The target was the ribonuclease P protein component from an Actinomycetota bacterium.

Target sequence: MIGRIHERAVFARLRRDGSFVRSGPLWCSVLLDPSLSQPHVAYALGRPVGSAVSRNRLRRRLREVVRANATALEPGWYLVGADAPAVDLTFTELNQQLPVLAGRAADRNRARGTTHPGGGK

Starting minibinder sequence: NENGEGLTDEEVMEIPADAASKFMIKATKIVEKVAKEKKKKLSSAELQEMKDDLYDKLWKAFLEEFEKFIEENQ

The two are predicted to dock like this:
């Protein structure tokens, strides 16, 4: 199950403590939160991405990809965005790219939260 | 569906999706310009790490400026 982001304070936390990555025409900002039972996702698709029809279609397909991969996404807060070339990606291409991108963002966020300066190496 | 009720993802974010999308176009130009300047000095992995760090910094600076704008216009 995929949650939504409802609170202004969450967006401030995501800005402050989230980790941002980009791959091709997709980008994602992630803040892991082990107190959550599921990932919570918002989508940022503005007019530079395409027509309203294209943006709505892309948003629906991104939701489908996230839903199909929900168990692979660690609990946390996810902001998903895209550039114009993303409207031309197939569902299969989105399904291949988005979970990897989100995982990279999550990995970077985990490393930031547990920064350990190398210890006895 | 277009006729769906309730808030869009943009409304939930508080950041206009248009502004975020326009920012990414500008950020891409900045990051690629810096990457071009550094590509002879960095390995491919180092270059990718640098790009990731730059995007993260630029994104956070954008959100900070956008939040100031919202606060001033509440």

Nothing was measured in the lab: every structure was computed, and each effect was judged from how a structure prediction model rated the interface.

The first candidate carried P16L/I25A/Y55S, and predicted binding was improved. In the binder's first helix, L16 came just within reach of target L79, while position 25 had no stable contact either way. In the second helix, S55 kept the tyrosine's contact with target F20 but not R22. Removing a proline may have steadied the first helix, although no replacement was tested alone. This became the current lead.

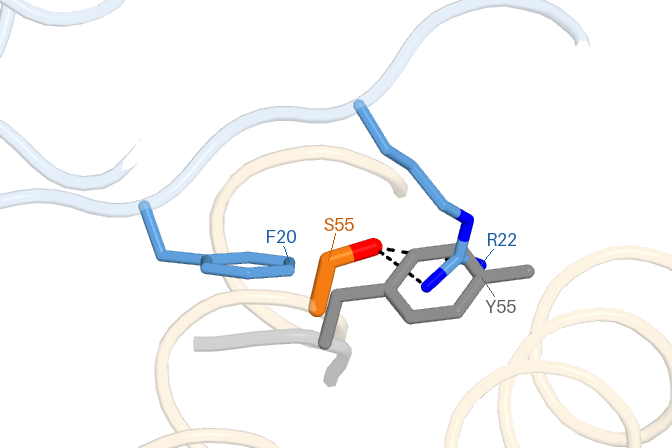
Binder Y55S beside target F20 and R22, with the old side chain in gray, the new one in orange and target residues in blue. These views use one predicted model apiece and draw its polar contacts as dashes; the text counts only contacts that most of the models share.

T28Y/D56Y left predicted binding essentially unchanged. Binder Y28 rested more fully against target R22 than threonine had. Binder Y56 lost the aspartate's hydrogen bond to the target F20 backbone, but lay against target S19 and F20 and bonded to R112. Gains and losses may have cancelled, and the current lead stayed.

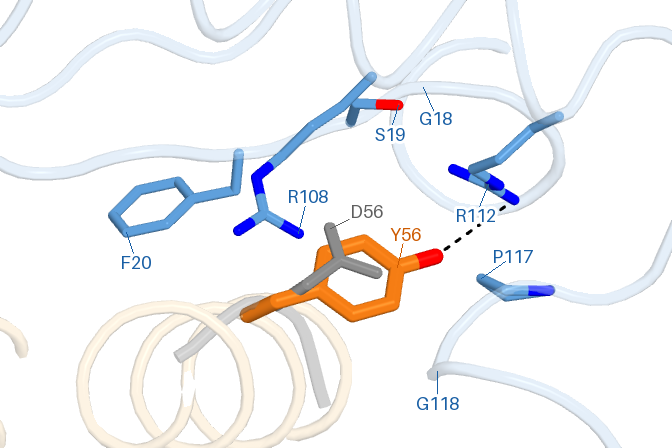
Binder D56Y near target S19, F20 and R112.

With D9P/A17L/A20Q, the predicted effect was strongly negative. The model could not place the binder reliably, so the new contacts were unknown. In the current lead, D9 formed a salt bridge with target R8, A17 sat against target A44 and L45, and A20 met target W27. Losing the charge or crowding those small sites on the first helix could have been responsible.

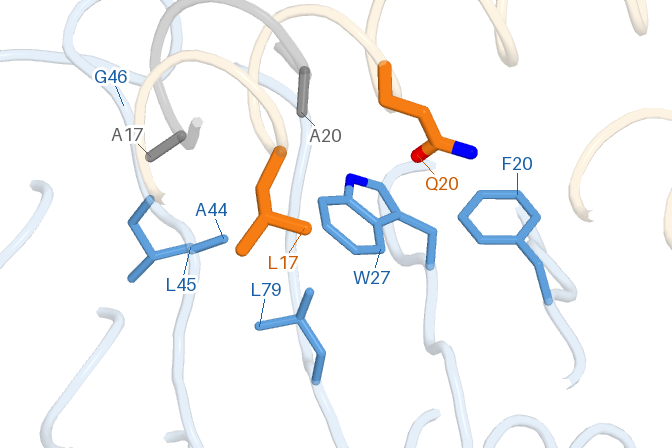
Binder A17L/A20Q overlaid on the earlier pose, near target W27, A44 and L45.

S55E/W59Y reduced predicted binding. Binder E55 gained a salt bridge with target R22, while Y59 kept contact with target F20 and hydrogen-bonded to S29, but no longer reached target W27. The added polar contacts may have been a poor exchange for packing against that aromatic ring.

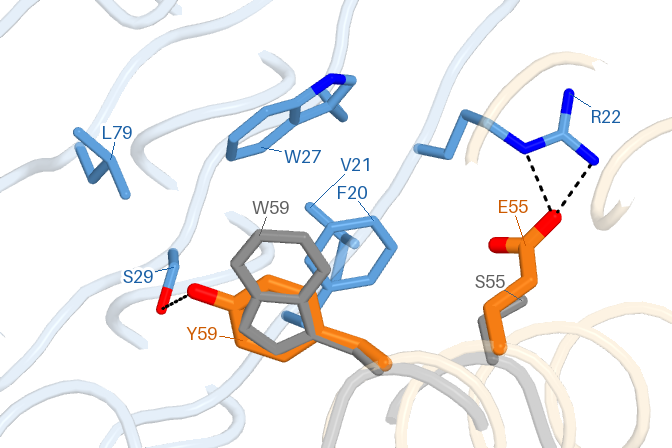
Binder S55E/W59Y among target F20, R22, W27 and S29.

With S21L/K22Y, predicted binding fell sharply. Binder L21 extended beyond the serine's partner, target P48, to A82 and D83, and binder Y22 lost the lysine's glancing contact with that proline. Binder D18 also stopped lying against target R47, and binder D56 lost its bond to the target F20 backbone. The bulkier leucine may have shifted the binder.

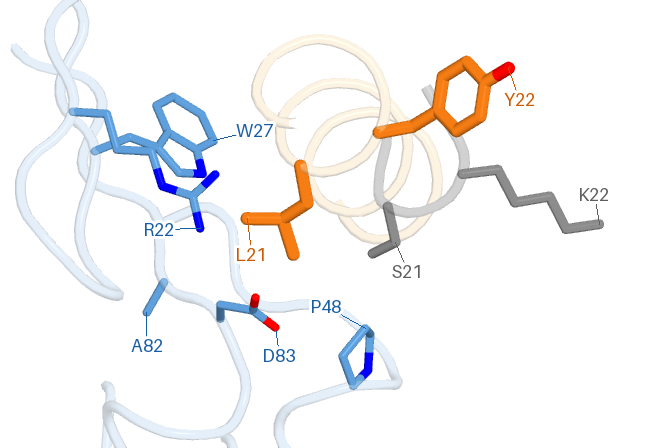
Binder S21L/K22Y near target P48, A82 and D83, with the old binder overlaid on the new pose.

D18E/D52P had a large negative predicted effect, and no dependable binding pose emerged. Binder D18 had held target R47 through a salt bridge and a hydrogen bond to its backbone, while binder D52 had paired with target R104. Proline lacks the amide hydrogen that a helix uses and may have distorted the second helix; the longer glutamate may also have fitted poorly.

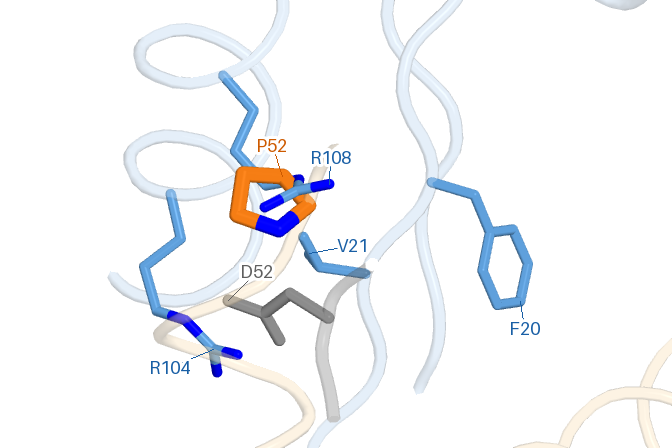
Binder D52P overlaid on the earlier pose, near target R104 and R108.

For L7E/D52Y, the predicted effect was about neutral. In the binder's opening loop, position 7 lost its backbone hydrogen bond to target R8. Binder Y52 traded the salt bridge with target R104 for a hydrogen bond and spread across target V21, R104 and R108, suggesting that packing could substitute for charge there. Neither replacement was kept.

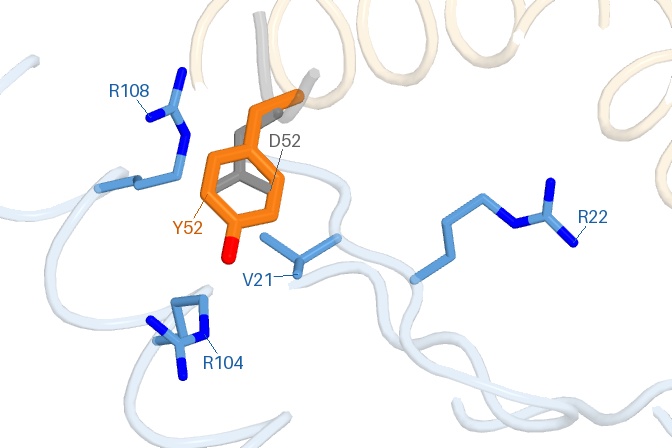
Binder D52Y beside target V21, R104 and R108.

D18P/D56F greatly reduced predicted binding. Binder P18 gave up every contact with target R47 and only grazed G46, while binder A17 and S21 lost their packing with target L45 and P48, respectively. Binder F56 still lay against target F20, but without the backbone hydrogen bond. Both helices thus lost polar anchors, and proline may also have bent the first.

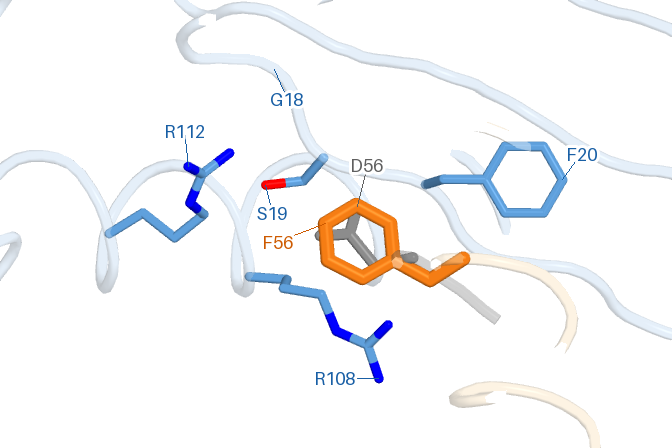
Binder D56F next to target S19 and F20.

The predicted effect of A17S/Q74N was positive. Binder S17 remained against target A44 but left L45, and position 74, at the binder's C terminus, only brushed target R8 before and after. These contacts did not explain the gain. The candidate became the current lead, adding both replacements to P16L/I25A/Y55S.

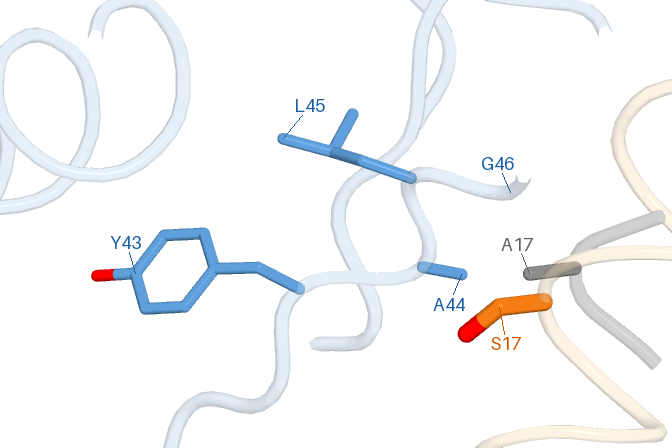
Binder A17S alongside target A44, L45 and G46.

D52P/S55R reduced predicted binding by a wide margin and left the binder's placement uncertain. In the current lead, D52 paired with target R104 and lay against R108, and binder S55 rested on target F20 and R22. Proline again removed the acid and probably disturbed the second helix. An arginine at binder position 55 could also have been repelled by target R22, but the two effects could not be separated.

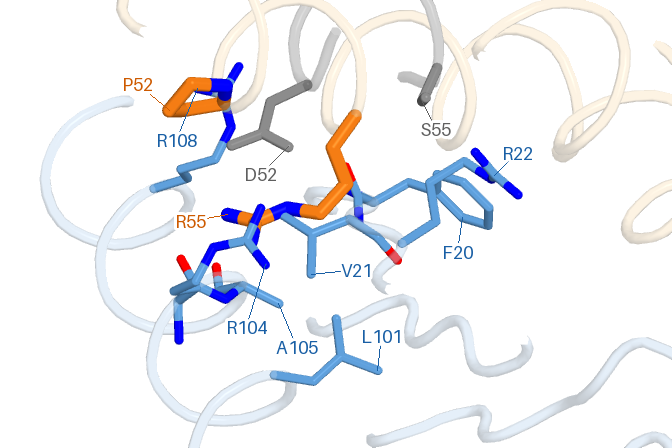
Binder D52P/S55R overlaid on the earlier pose, near target F20, R22, R104 and R108.

For D18Y/S21H, predicted binding was reduced. Binder Y18 leaned on target P48 instead of pairing with R47, and binder H21 hydrogen-bonded to target D83 where serine had bonded to the target G46 backbone. Binder S17 also came away from target A44. Binder E14 picked up a bond to the target R47 backbone, but this apparently did not make up for the close fit of the smaller residues along that loop.

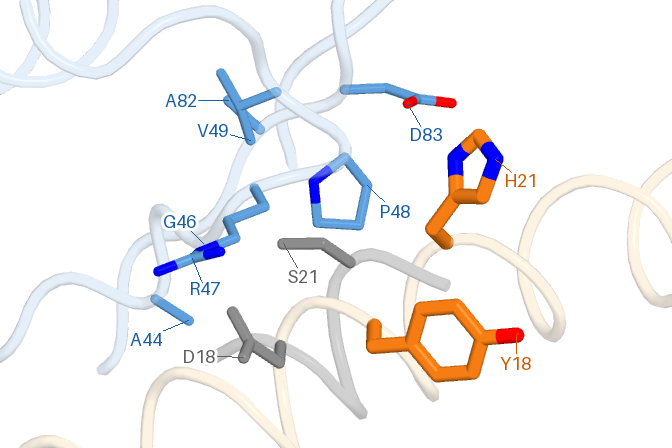
Binder D18Y/S21H near target G46, R47, P48 and D83.

The candidate with T8I/I70K showed a steep drop in predicted binding. Both binder positions had made only faint contact with target R8, one from the opening loop and the other from late in the second helix. Isoleucine lay more closely against that arginine, but lysine brought a second positive charge near it. Target R8 lost its salt bridge with binder D9 and its hydrogen bond to the binder L7 backbone, so repulsion or crowding may have pushed it out of that network.

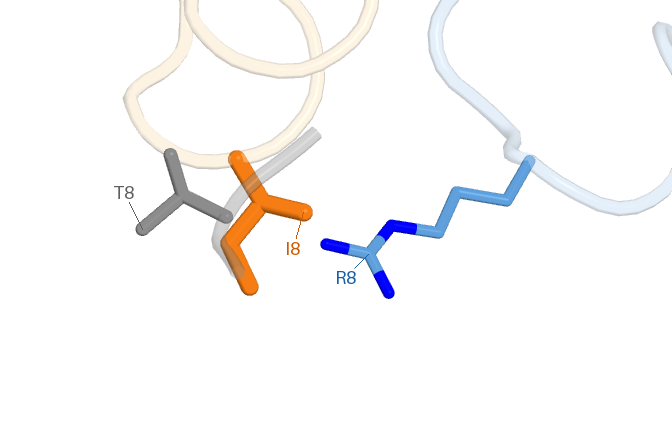
Binder T8I next to target R8.

D18N/E67F/I70T had a negative predicted effect. Binder N18, similar in shape to aspartate but uncharged, still lay against target R47 and bonded to its backbone, though the salt bridge was gone. On the second helix, F67 met target F11 in place of the glutamate's salt bridge with target R15 and bond to the A12 backbone. Binder T70 made no lasting contact. Removing two acids that faced arginines was a plausible cause.

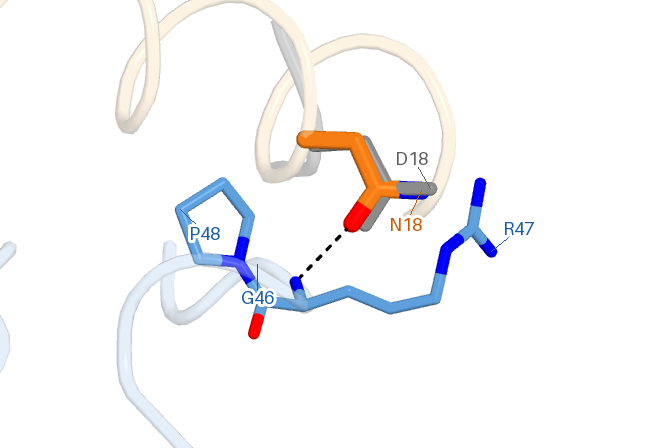
Binder D18N beside target G46, R47 and P48.

When D18M/D52M was introduced, predicted binding was much reduced. Binder M18 sat on target P48 and kept none of the aspartate's contacts with target R47. Binder M52 lost the salt bridge with target R104 and hardly reached R108. Methionine offered these arginines neither a charge nor the hydrogen bond that tyrosine had supplied at position 52, which may have loosened both helices from the target.

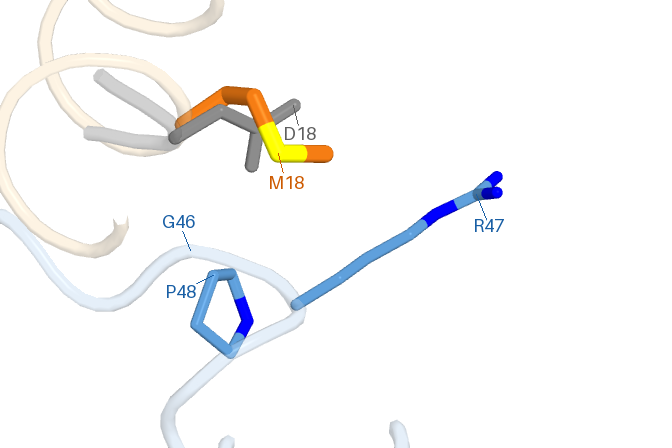
Binder D18M near target G46, R47 and P48.

D9R/K60I/N74T was strongly negative for predicted binding, with no pose reliable enough to show new contacts. Binder D9 had paired with target R8, so arginine there would be expected to turn an attraction into a repulsion. Binder K60 had hydrogen-bonded to the target G18 backbone, which an isoleucine side chain cannot do, and binder N74 had only skimmed target R8. Any benefit from removing the lysine's charge near target R112 was evidently outweighed.

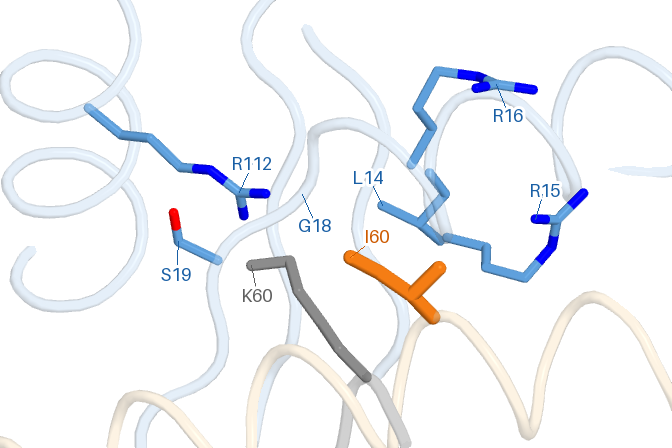
Binder K60I among target R15, G18, S19 and R112.

After D18F/K22F, predicted binding was far below that of the current lead. Binder F18 rested on target P48 rather than R47, as tyrosine and methionine had, and binder F22 found no regular partner. Binder E14 took up a salt bridge with target R47, but binder S21 lost its bond to the target G46 backbone. This suggested that the target loop needed hydrogen bonds to its backbone as well as a nearby negative charge.

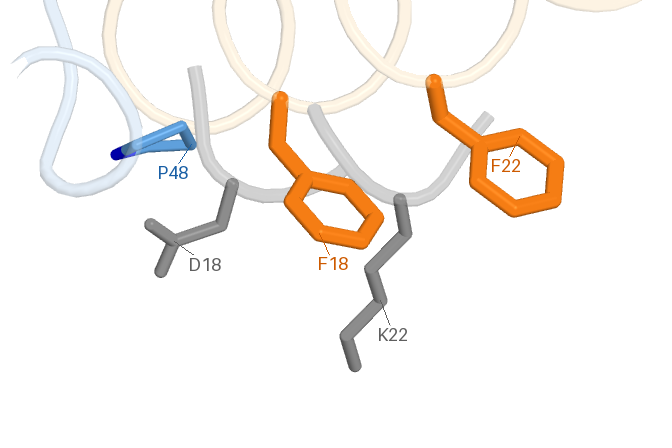
Binder D18F/K22F near target P48, with the old binder overlaid on the new pose.

S21T/W59F improved predicted binding. Binder T21 retained a hydroxyl, and with it the hydrogen bond to the target G46 backbone, while staying against P48. Binder F59 gave up the tryptophan's hydrogen bond to target S29 and its contact with L79, but still touched target F20, W27 and S29. Nearby, binder L63 gained contact with target L14. The smaller nonpolar ring may have let the second helix settle more closely, though either replacement could have produced the gain. Both were carried into the current lead.

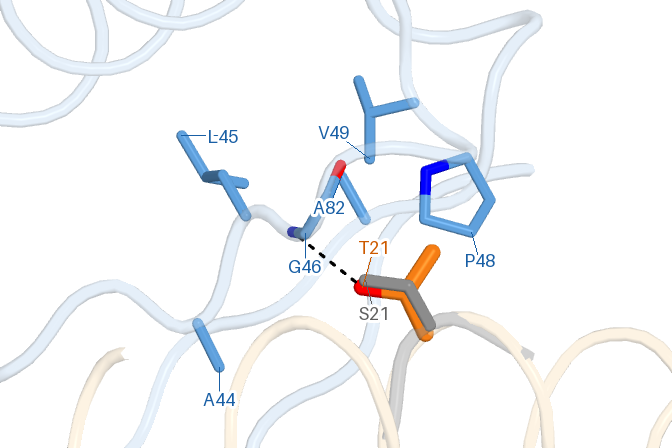
Binder S21T alongside target G46, P48 and V49.

M24N/E67L produced a large reduction in predicted binding. Binder N24 stayed against target F20 and bonded through its backbone to target R22, but lost the methionine's contact with target W27. Binder L67 lay on target F11 and A12 without the glutamate's salt bridge to target R15, and binder D18 lost its bond to the target R47 backbone. A polar residue had entered an aromatic patch and a nonpolar one had taken over a charged site, and both were probably mismatches.

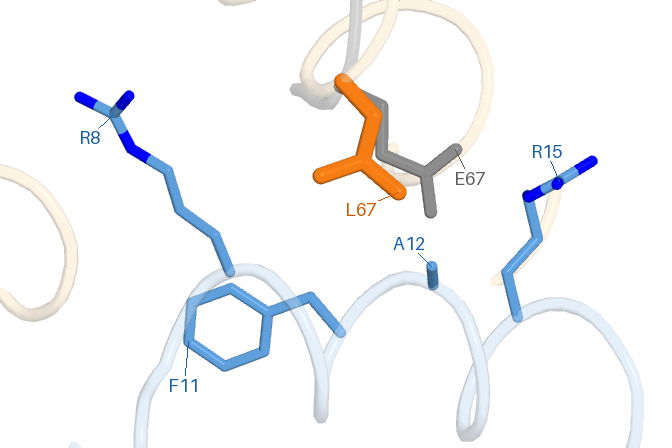
Binder E67L near target F11, A12 and R15.

The best design overall carried P16L/A17S/S21T/I25A/Y55S/W59F/Q74N. Its predicted binding was greatly improved over the starting minibinder, and its interface was modelled with confidence.

Final minibinder sequence: NENGEGLTDEEVMEILSDAATKFMAKATKIVEKVAKEKKKKLSSAELQEMKDDLSDKLFKAFLEEFEKFIEENN

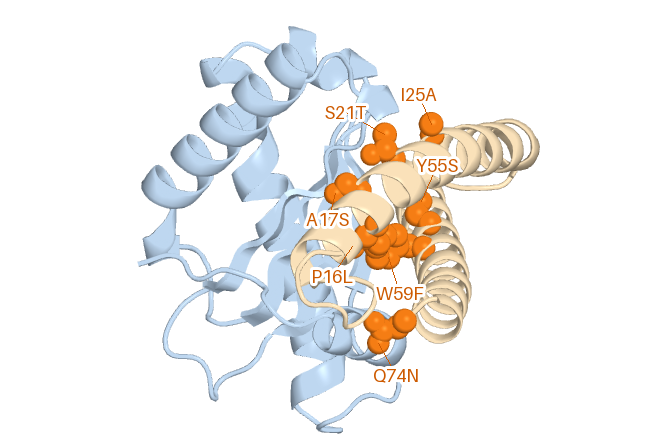
The whole final complex, with the target in pale blue, the binder in pale orange and the side chains that differ from the start as orange spheres.

Taken together, the predictions favored a binder with a nonpolar center bordered by acids that met the target's many arginines. Binder D9 paired with target R8, D18 with target R47, D52 with target R104, E49 and D53 with target R108, and E67 with target R15. Aspartate looked especially well suited to position 18, where it also bonded to the target backbone. Every candidate that replaced it had reduced predicted binding, although each carried other replacements too. Positions 52 and 56 seemed more flexible, since candidates with a hydrogen-bonding tyrosine at either were about neutral.

In the center, the favored design placed binder M13 and L16 against target F11, and binder M24 and F59 against target F20 and W27. It had small side chains at binder positions 17, 20 and 55, and a small hydroxyl-bearing one at 21 to reach the target G46 backbone. The predictions went against candidates that put proline into either helix, added bulk at binder positions 17, 18, 20 or 21 beyond that of serine or threonine, or brought new positive charge toward target R8 or R22. They also went against those that gave up packing on target W27 or exchanged an arginine-pairing acid for a purely nonpolar side chain.